# Reading a nanobody interface with a CRM domain protein

A glutamate projecting from a helix sat at the heart of this site, flanked by small side chains on one side and a charged loop on the other. The target was a CRM domain-containing protein from Actinomycetota, and the binder was a nanobody. All structures and binding outcomes here came from computation, not experiment.

Target sequence: MSLTGRQIRQLRKIGHHLDPVVIIGKANVGAGTVAQASESLEAHELIKCSVLDTSALTARAAADEVAKSCGAEIVQVIGRRFTLYRRSSRDDIEHIDIS

Starting nanobody: EVQLVESGGGVVQPGGSLRLSCAASGFTISKSIMYWYRQAAGIERELIASIFVPGNTNYVDSVKGRFTISRDNSENTMYLQMNSLRAEDTGLYYCAKLEYLSGGRLGSGVPPYLVWGQGTLVTVSS

In silico complex, binder last:
């Protein structure tokens, strides 16, 4: 299920304009954070997350932890933000085309 | 029709173990985000364990290393194995399924919501 370089570039292009939907603060990555991220991935397949200065985590560390917990792929880590991808299991949506 | 039926609750001594079951009907459990919540008297339901579509799991700190969420896709059933139980684990345990009101294009639906079972009581008494 790993993404190719072409797929990552396509997802980065799509994700460039996204606003963060998951905010990681002083509580770092908790169970609620992971649940929120997973729910957002099921709804959107591609999400952006932001790591506040109040967090002890770097953006890379947060991305690694959330992605591992959710079974998501890391698309990009820039500054204090990261982008995750996971194909939604829903049959009632139009999936992002990464073929 | 989506239905969730919990079972396996009971009375157990501190340090004991219980296995809760959540039998699902009306949907495929392996294609859904599933949760275990619990509710102690006088407080709101709290999320304690999650199992995501790829099979990854997550827990609140208070149950890590003691509780294990799992699913048996052939039986369409989710489980919560609870070991090293403590008095503070006493409460009603609910399974929950993440659900959506409508489909369509990504980002166009209403917020998701939870579908709940009826709950099963776990009492840890010394």
């Amino acid at each position: 299920m790993s993404l190719t370089g072409r797929q990552i570039r396509q997802l980065r292009k799509i994700g460039h304009h996204l606003d963060p939907v998951v905010i990681i603060g002083k509580a770092n990555v908790g169970a609620g954070t992971v649940a929120q991220a997973s729910e957002s991935l099921e709804a959107h397949e591609l999400i952006k997350c932001s790591v506040l200065d109040t967090s002890a985590l770097t953006a890379r560390a947060a991305a690694d932890e959330v992605a591992k917990s959710c079974g998501a792929e890391i698309v990009q880590v820039i500054g204090r933000r990261f982008t995750l991808y996971r194909r939604s299991s829903r049959d009632d949506i139009e999936h992002i085309d990464i073929s | 029709e989506v239905q969730l039926v919990e079972s396996g609750g009971g009375v157990v001594q501190p340090g004991g173990s219980l296995r809760l079951s959540c039998a699902a009907s009306g949907f495929t459990i392996s294609k859904s985000i599933m949760y275990w919540y619990r509710q102690a008297a006088g407080i709101e339901r709290e999320l304690i364990a999650s199992i995501f579509v790829p099979g990854n799991t997550n827990y609140v700190d208070s149950v890590k290393g003691r509780f294990t969420i799992s699913r048996d896709n052939s039986e369409n059933t989710m489980y919560l194995q609870m070991n090293s139980l403590r008095a503070e684990d006493t409460g009603l345990y609910y399974c929950a399924k993440l659900e959506y009101l409508s489909g369509g294009r990504l980002g166009s639906g209403v917020p998701p919501y939870l579908v709940w079972g009826q709950g099963t009581l776990v009492t840890v008494s010394s």

Numbering ran sequentially along each chain, not by an antibody scheme. Each step edited the best design so far, called the template, and was compared with it.

## 1. Y35F

Where Y35F was made, predicted affinity fell sharply. Tyr35, in the binder's CDR1, had rested against target Ala35 and hydrogen-bonded to target Glu39. Phenylalanine lacks only the hydroxyl, yet the variant could not be placed reliably, suggesting that this bond mattered.

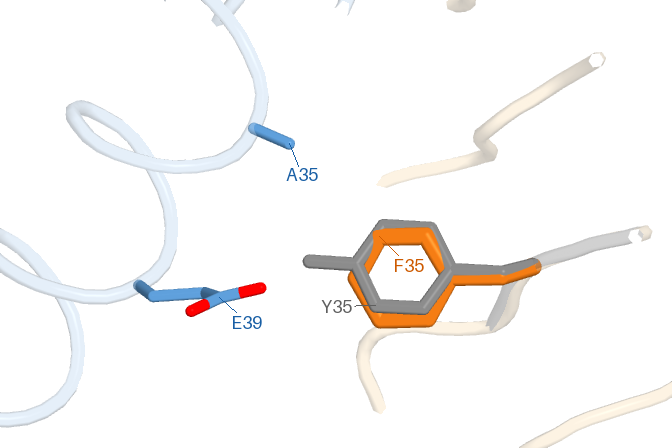
Y35F laid onto the template's pose, with the old side chain gray, the new one orange, and target Ala35 and Glu39 blue. Only one of the repeated predictions is pictured each time, with dashes for its possible hydrogen bonds; the text goes by what most predictions agree on, which may be fewer bonds.

## 2. F52V and G103D

When we introduced F52V and G103D, we saw much looser modelled binding, with no dependable pose. In CDR2, Phe52 had covered target Val34, Ala35, Ser38 and Ser69, while Gly103 in CDR3 had grazed target Arg90 and Asp92. Valine may have been too small, or the new aspartate may have repelled Asp92.

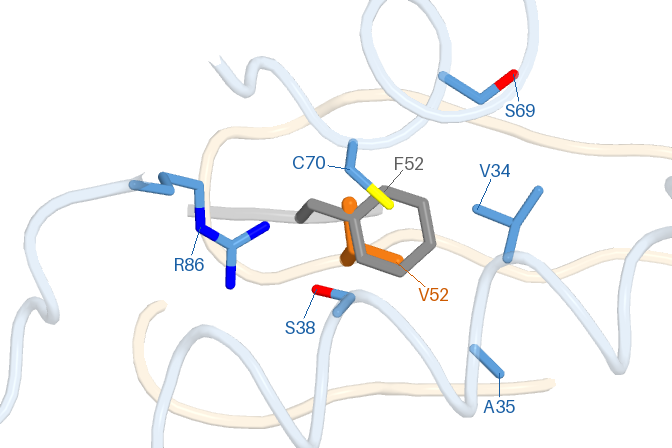
F52V beside target Val34, Ala35, Ser38, Ser69, Cys70 and Arg86.

## 3. Y35G and S50E

With Y35G and S50E, predicted recognition deteriorated badly, leaving the pose uncertain. Glycine removed Tyr35's ring and its bond to target Glu39. Binder Ser50 had made no stable contact, and the effect of a charge there could not be separated.

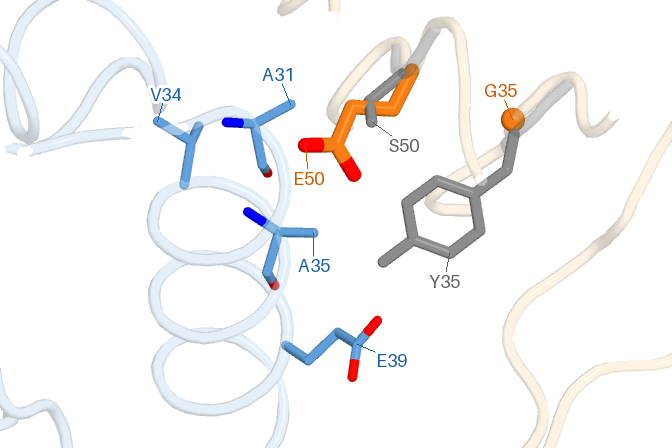
Y35G and S50E laid onto the template's pose, near target Ala31, Val34, Ala35 and Glu39.

## 4. L101A

L101A left the binder gripping the target more tightly in the prediction. Neither leucine nor alanine at this CDR3 position touched the target consistently, so the contacts did not explain the gain. This variant became the template.

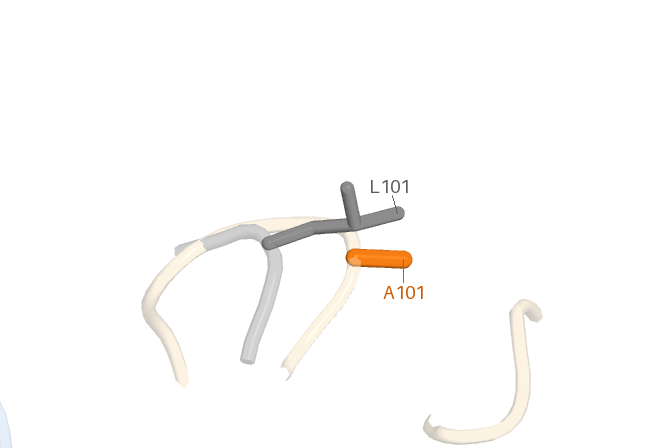
L101A, with no target residue close enough to draw.

## 5. P54L and G104E

Computed binding after P54L and G104E was far weaker, and no clear arrangement emerged. Binder Pro54 had leaned on target Arg86, and binder Gly104 had brushed target Asp92. Losing proline's rigidity could have unsettled CDR2, or glutamate could have brought like charges together.

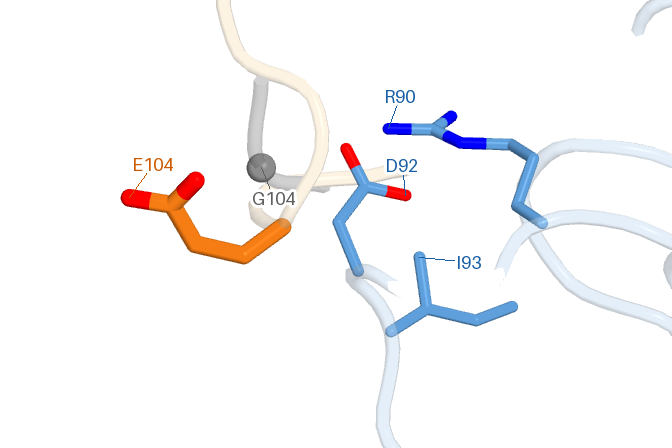
G104E laid onto the template's pose, near target Arg90, Asp92 and Ile93.

## 6. Y100V

Where Y100V was made, expected affinity dropped steeply. The template's Tyr100, in CDR3, had lain against target Glu42 and Arg90. The variant had no trustworthy placement, plausibly because short, branched valine could not reach across those side chains as a ring could.

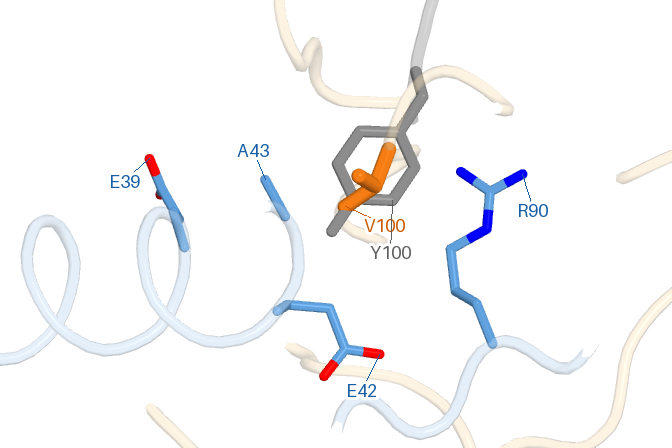
Y100V with target Glu39, Glu42, Ala43 and Arg90.

## 7. V53I and G104A

When we introduced V53I and G104A, predicted binding became far looser. Binder Val53 had only skimmed target Glu42 and Ser89, as binder Gly104 had target Asp92. Each edit added a single carbon, yet the pose became unreliable. Crowding or lost glycine flexibility was possible, but such light contacts explained little.

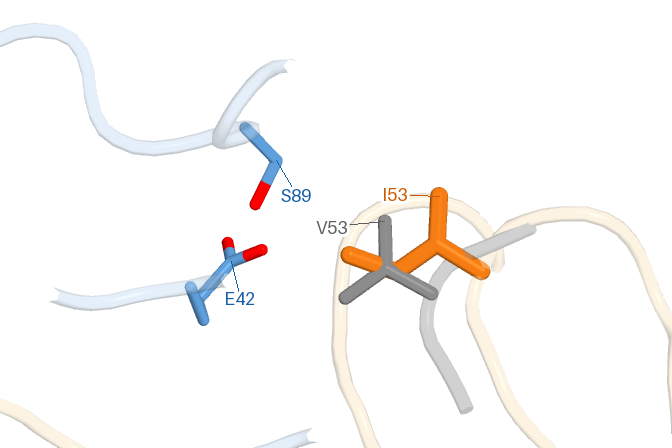
V53I beside target Glu42 and Ser89.

## 8. Y35G

With Y35G alone, modelled recognition deteriorated severely and no convincing complex formed. Glycine offered nothing to replace tyrosine's contacts with target Ala35 and Glu39. A large loss like that of step 3 therefore did not require S50E.

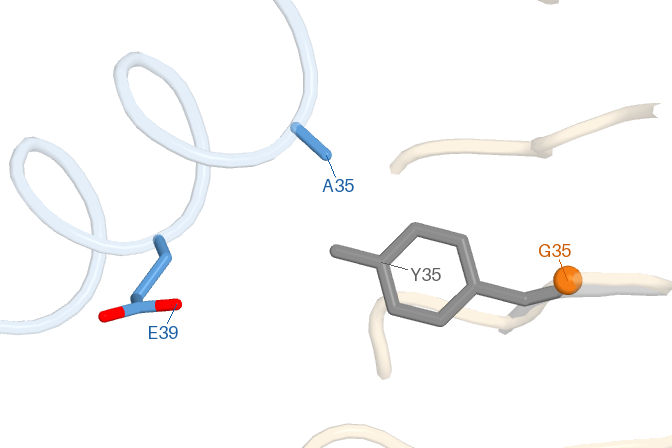
Y35G opposite target Ala35 and Glu39.

## 9. F52L and L98I

F52L and L98I were predicted to leave the binder holding less tightly. Binder Leu52 kept target Ser38 and reached Cys70, but gave up the ring's contacts with Val34, Ala35 and Ser69. Binder Ile98 met target Glu39 as leucine had. Elsewhere, binder Tyr35 lost its packing with target Ala35, and binder Asn56 with target Cys70. This hinted that the missing ring was responsible, although neither edit was isolated.

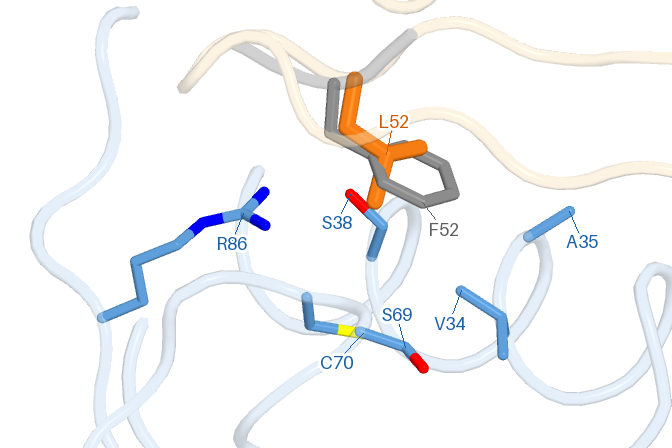
F52L among target Val34, Ala35, Ser38, Ser69, Cys70 and Arg86.

## 10. I33Y

Predicted binding after I33Y was much weaker. In CDR1, Ile33 had nestled against target Ser38 and Glu39. The variant found no settled position, perhaps because tyrosine was too bulky to fit against the helix.

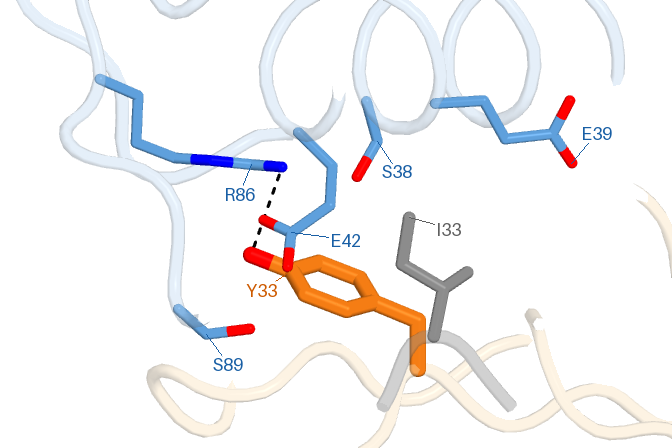
I33Y near target Ser38, Glu39, Glu42, Arg86 and Ser89.

## 11. N56L

Where N56L was made, computed affinity plunged and the binder's placement became doubtful. In CDR2, Asn56 had hydrogen-bonded to the backbone of target Lys68 and touched Ser69 and Cys70. Leucine is similar in size but has no polar group, so the missing bond was a likely cause.

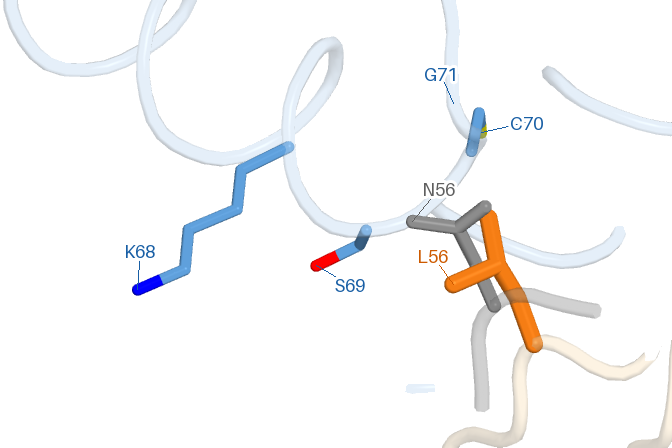
N56L beside target Lys68, Ser69, Cys70 and Gly71.

## 12. V53Y

When we introduced V53Y, we saw far looser predicted binding, without a credible pose. Binder Val53 had made only glancing contact with target Glu42 and Ser89. Light contact apparently did not mean there was room for an aromatic ring.

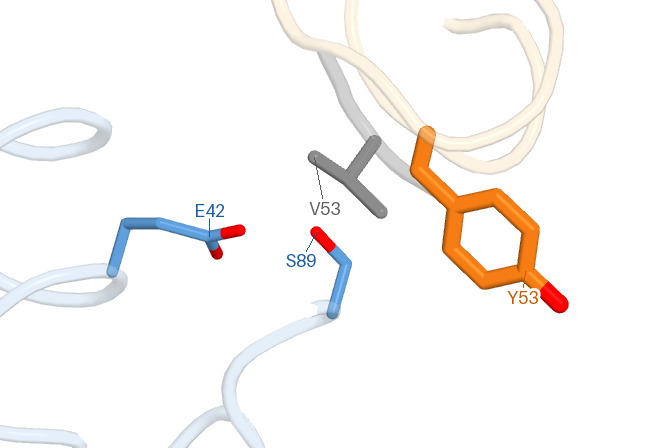
V53Y facing target Glu42 and Ser89.

## 13. V53L and G103D

With V53L and G103D, expected recognition worsened greatly, and the geometry was unresolved. Binder Val53 had sat at the edge of target Glu42 and Ser89, and binder Gly103 near target Arg90 and Asp92. Extra bulk at 53 would fit steps 7 and 12, while repulsion from Asp92 would fit step 2.

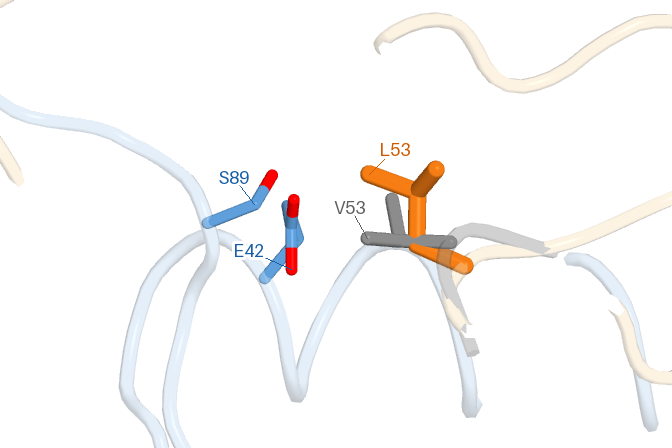
V53L next to target Glu42 and Ser89.

## 14. L98P and L106R

L98P and L106R left the binder holding the target far more tightly in the model. The template's Leu106 had lacked a lasting contact, whereas Arg106 lay against target His44 and Ile96 and hydrogen-bonded to the backbone of Glu94. Arginine's long stem and hydrogen-donating tip seemed suited to that mixed surface. Binder Pro98 kept leucine's contact with target Glu39 and may have stiffened CDR3.

Binder Val53 also settled onto target Glu42 and binder Tyr100 onto target Ala43, while the backbone of binder Gly107 bonded to target His44. Neither edit could be credited alone, and both joined L101A in the template.

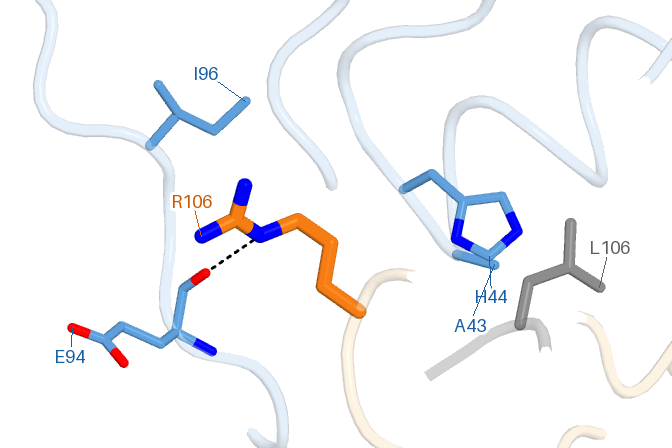
L106R, with the old binder laid onto the new pose, near target Ala43, His44, Glu94 and Ile96.

## 15. I29F and P98V

Modelled binding after I29F and P98V was weaker. Binder position 29 made no persistent target contact with either side chain, and binder Val98 touched target Glu39 as proline had. The contacts gave no explanation, though a change in loop shape was possible.

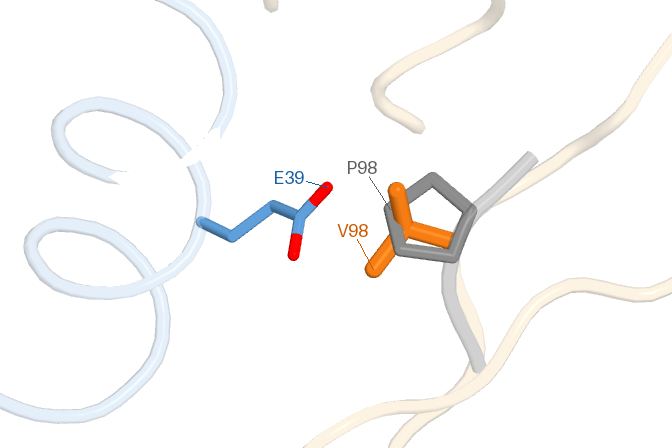
P98V beside target Glu39.

## 16. N58Y and R106V

Where N58Y and R106V were made, predicted affinity fell a long way. Binder Tyr58 kept asparagine's contact with target Val34 and added Gly30, Ala31 and Ser69. Binder Val106, however, lost arginine's hold on target His44, Glu94 and Ile96. Binder Tyr100 also left target Ala43, and binder Gly107 lost its bond to His44. The CDR3 losses probably outweighed any benefit at 58, though tyrosine itself could have hurt.

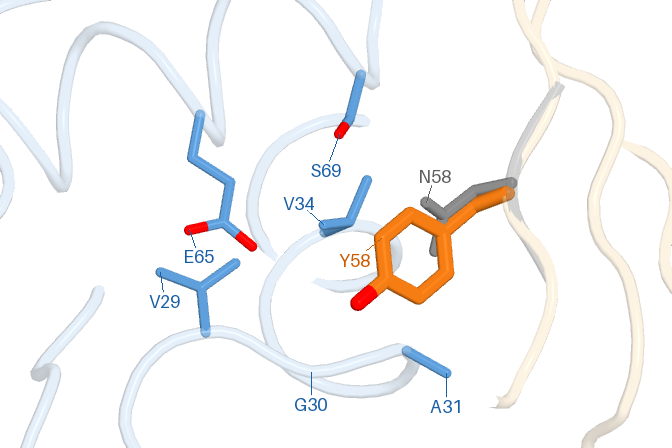
N58Y among target Val29, Gly30, Ala31, Val34, Glu65 and Ser69.

## 17. K31L and P112D

When we introduced K31L and P112D, computed binding became much looser. Binder Leu31 kept the backbone hydrogen bond to target Ser89 but lost lysine's packing there. Binder Pro112 had rested on target Glu39, whereas Asp112 made no stable contact, possibly through charge repulsion.

Binder Gly109 gained a backbone bond to target His44, and binder Pro111 reached Glu39. However, binder Val53, Pro98 and Tyr100 lost their packing with target Glu42, Glu39 and Ala43, respectively. Either edit could have driven this rearrangement.

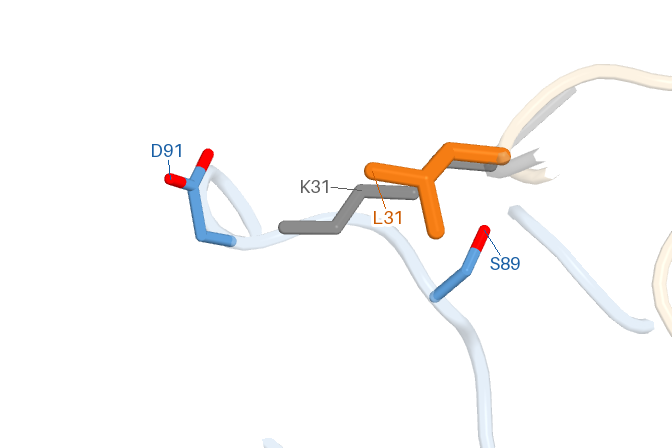
K31L near target Ser89 and Asp91.

## What the target wanted from a binder

The best design was that of step 14, carrying L98P, L101A and L106R. It had a confidently modelled interface and far stronger predicted binding than the start.

Final nanobody: EVQLVESGGGVVQPGGSLRLSCAASGFTISKSIMYWYRQAAGIERELIASIFVPGNTNYVDSVKGRFTISRDNSENTMYLQMNSLRAEDTGLYYCAKPEYASGGRRGSGVPPYLVWGQGTLVTVSS

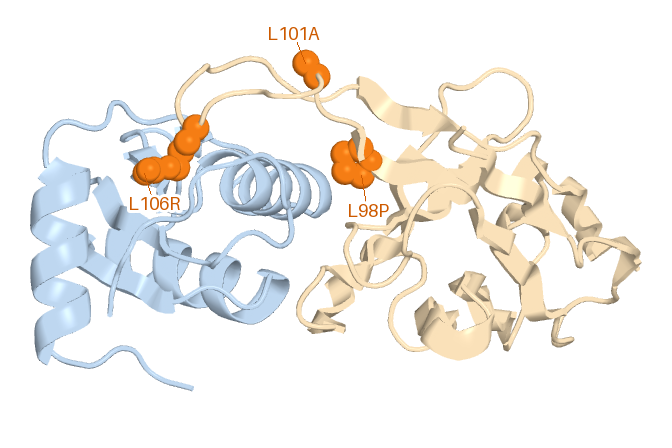
The whole final complex, with the target pale blue, the binder pale orange, and side chains that differ from the start as orange spheres.

Around target Glu39, the predictions favored a hydrogen-bonding tyrosine at binder position 35, a compact isoleucine at 33, a broad tyrosine ring at 100, and prolines at 98 and 112. In CDR2 they favored Phe52 spread over the target's small side chains, a polar Asn56 to meet its backbone, and compact Val53 and Pro54. In CDR3 they favored alanine over leucine at 101 and a long, hydrogen-donating Arg106 reaching target His44, Glu94 and Ile96.

The predictions disfavored added bulk at binder positions 33 and 53, lost hydrogen bonds at 35 and 56, and smaller side chains at 52, 100 and 106. They also went against new acidic residues near target Glu39 or Asp92. Support was firmest at binder positions 33, 35, 53, 56, 100 and 101, which were edited singly, while the other preferences were inferred from paired edits.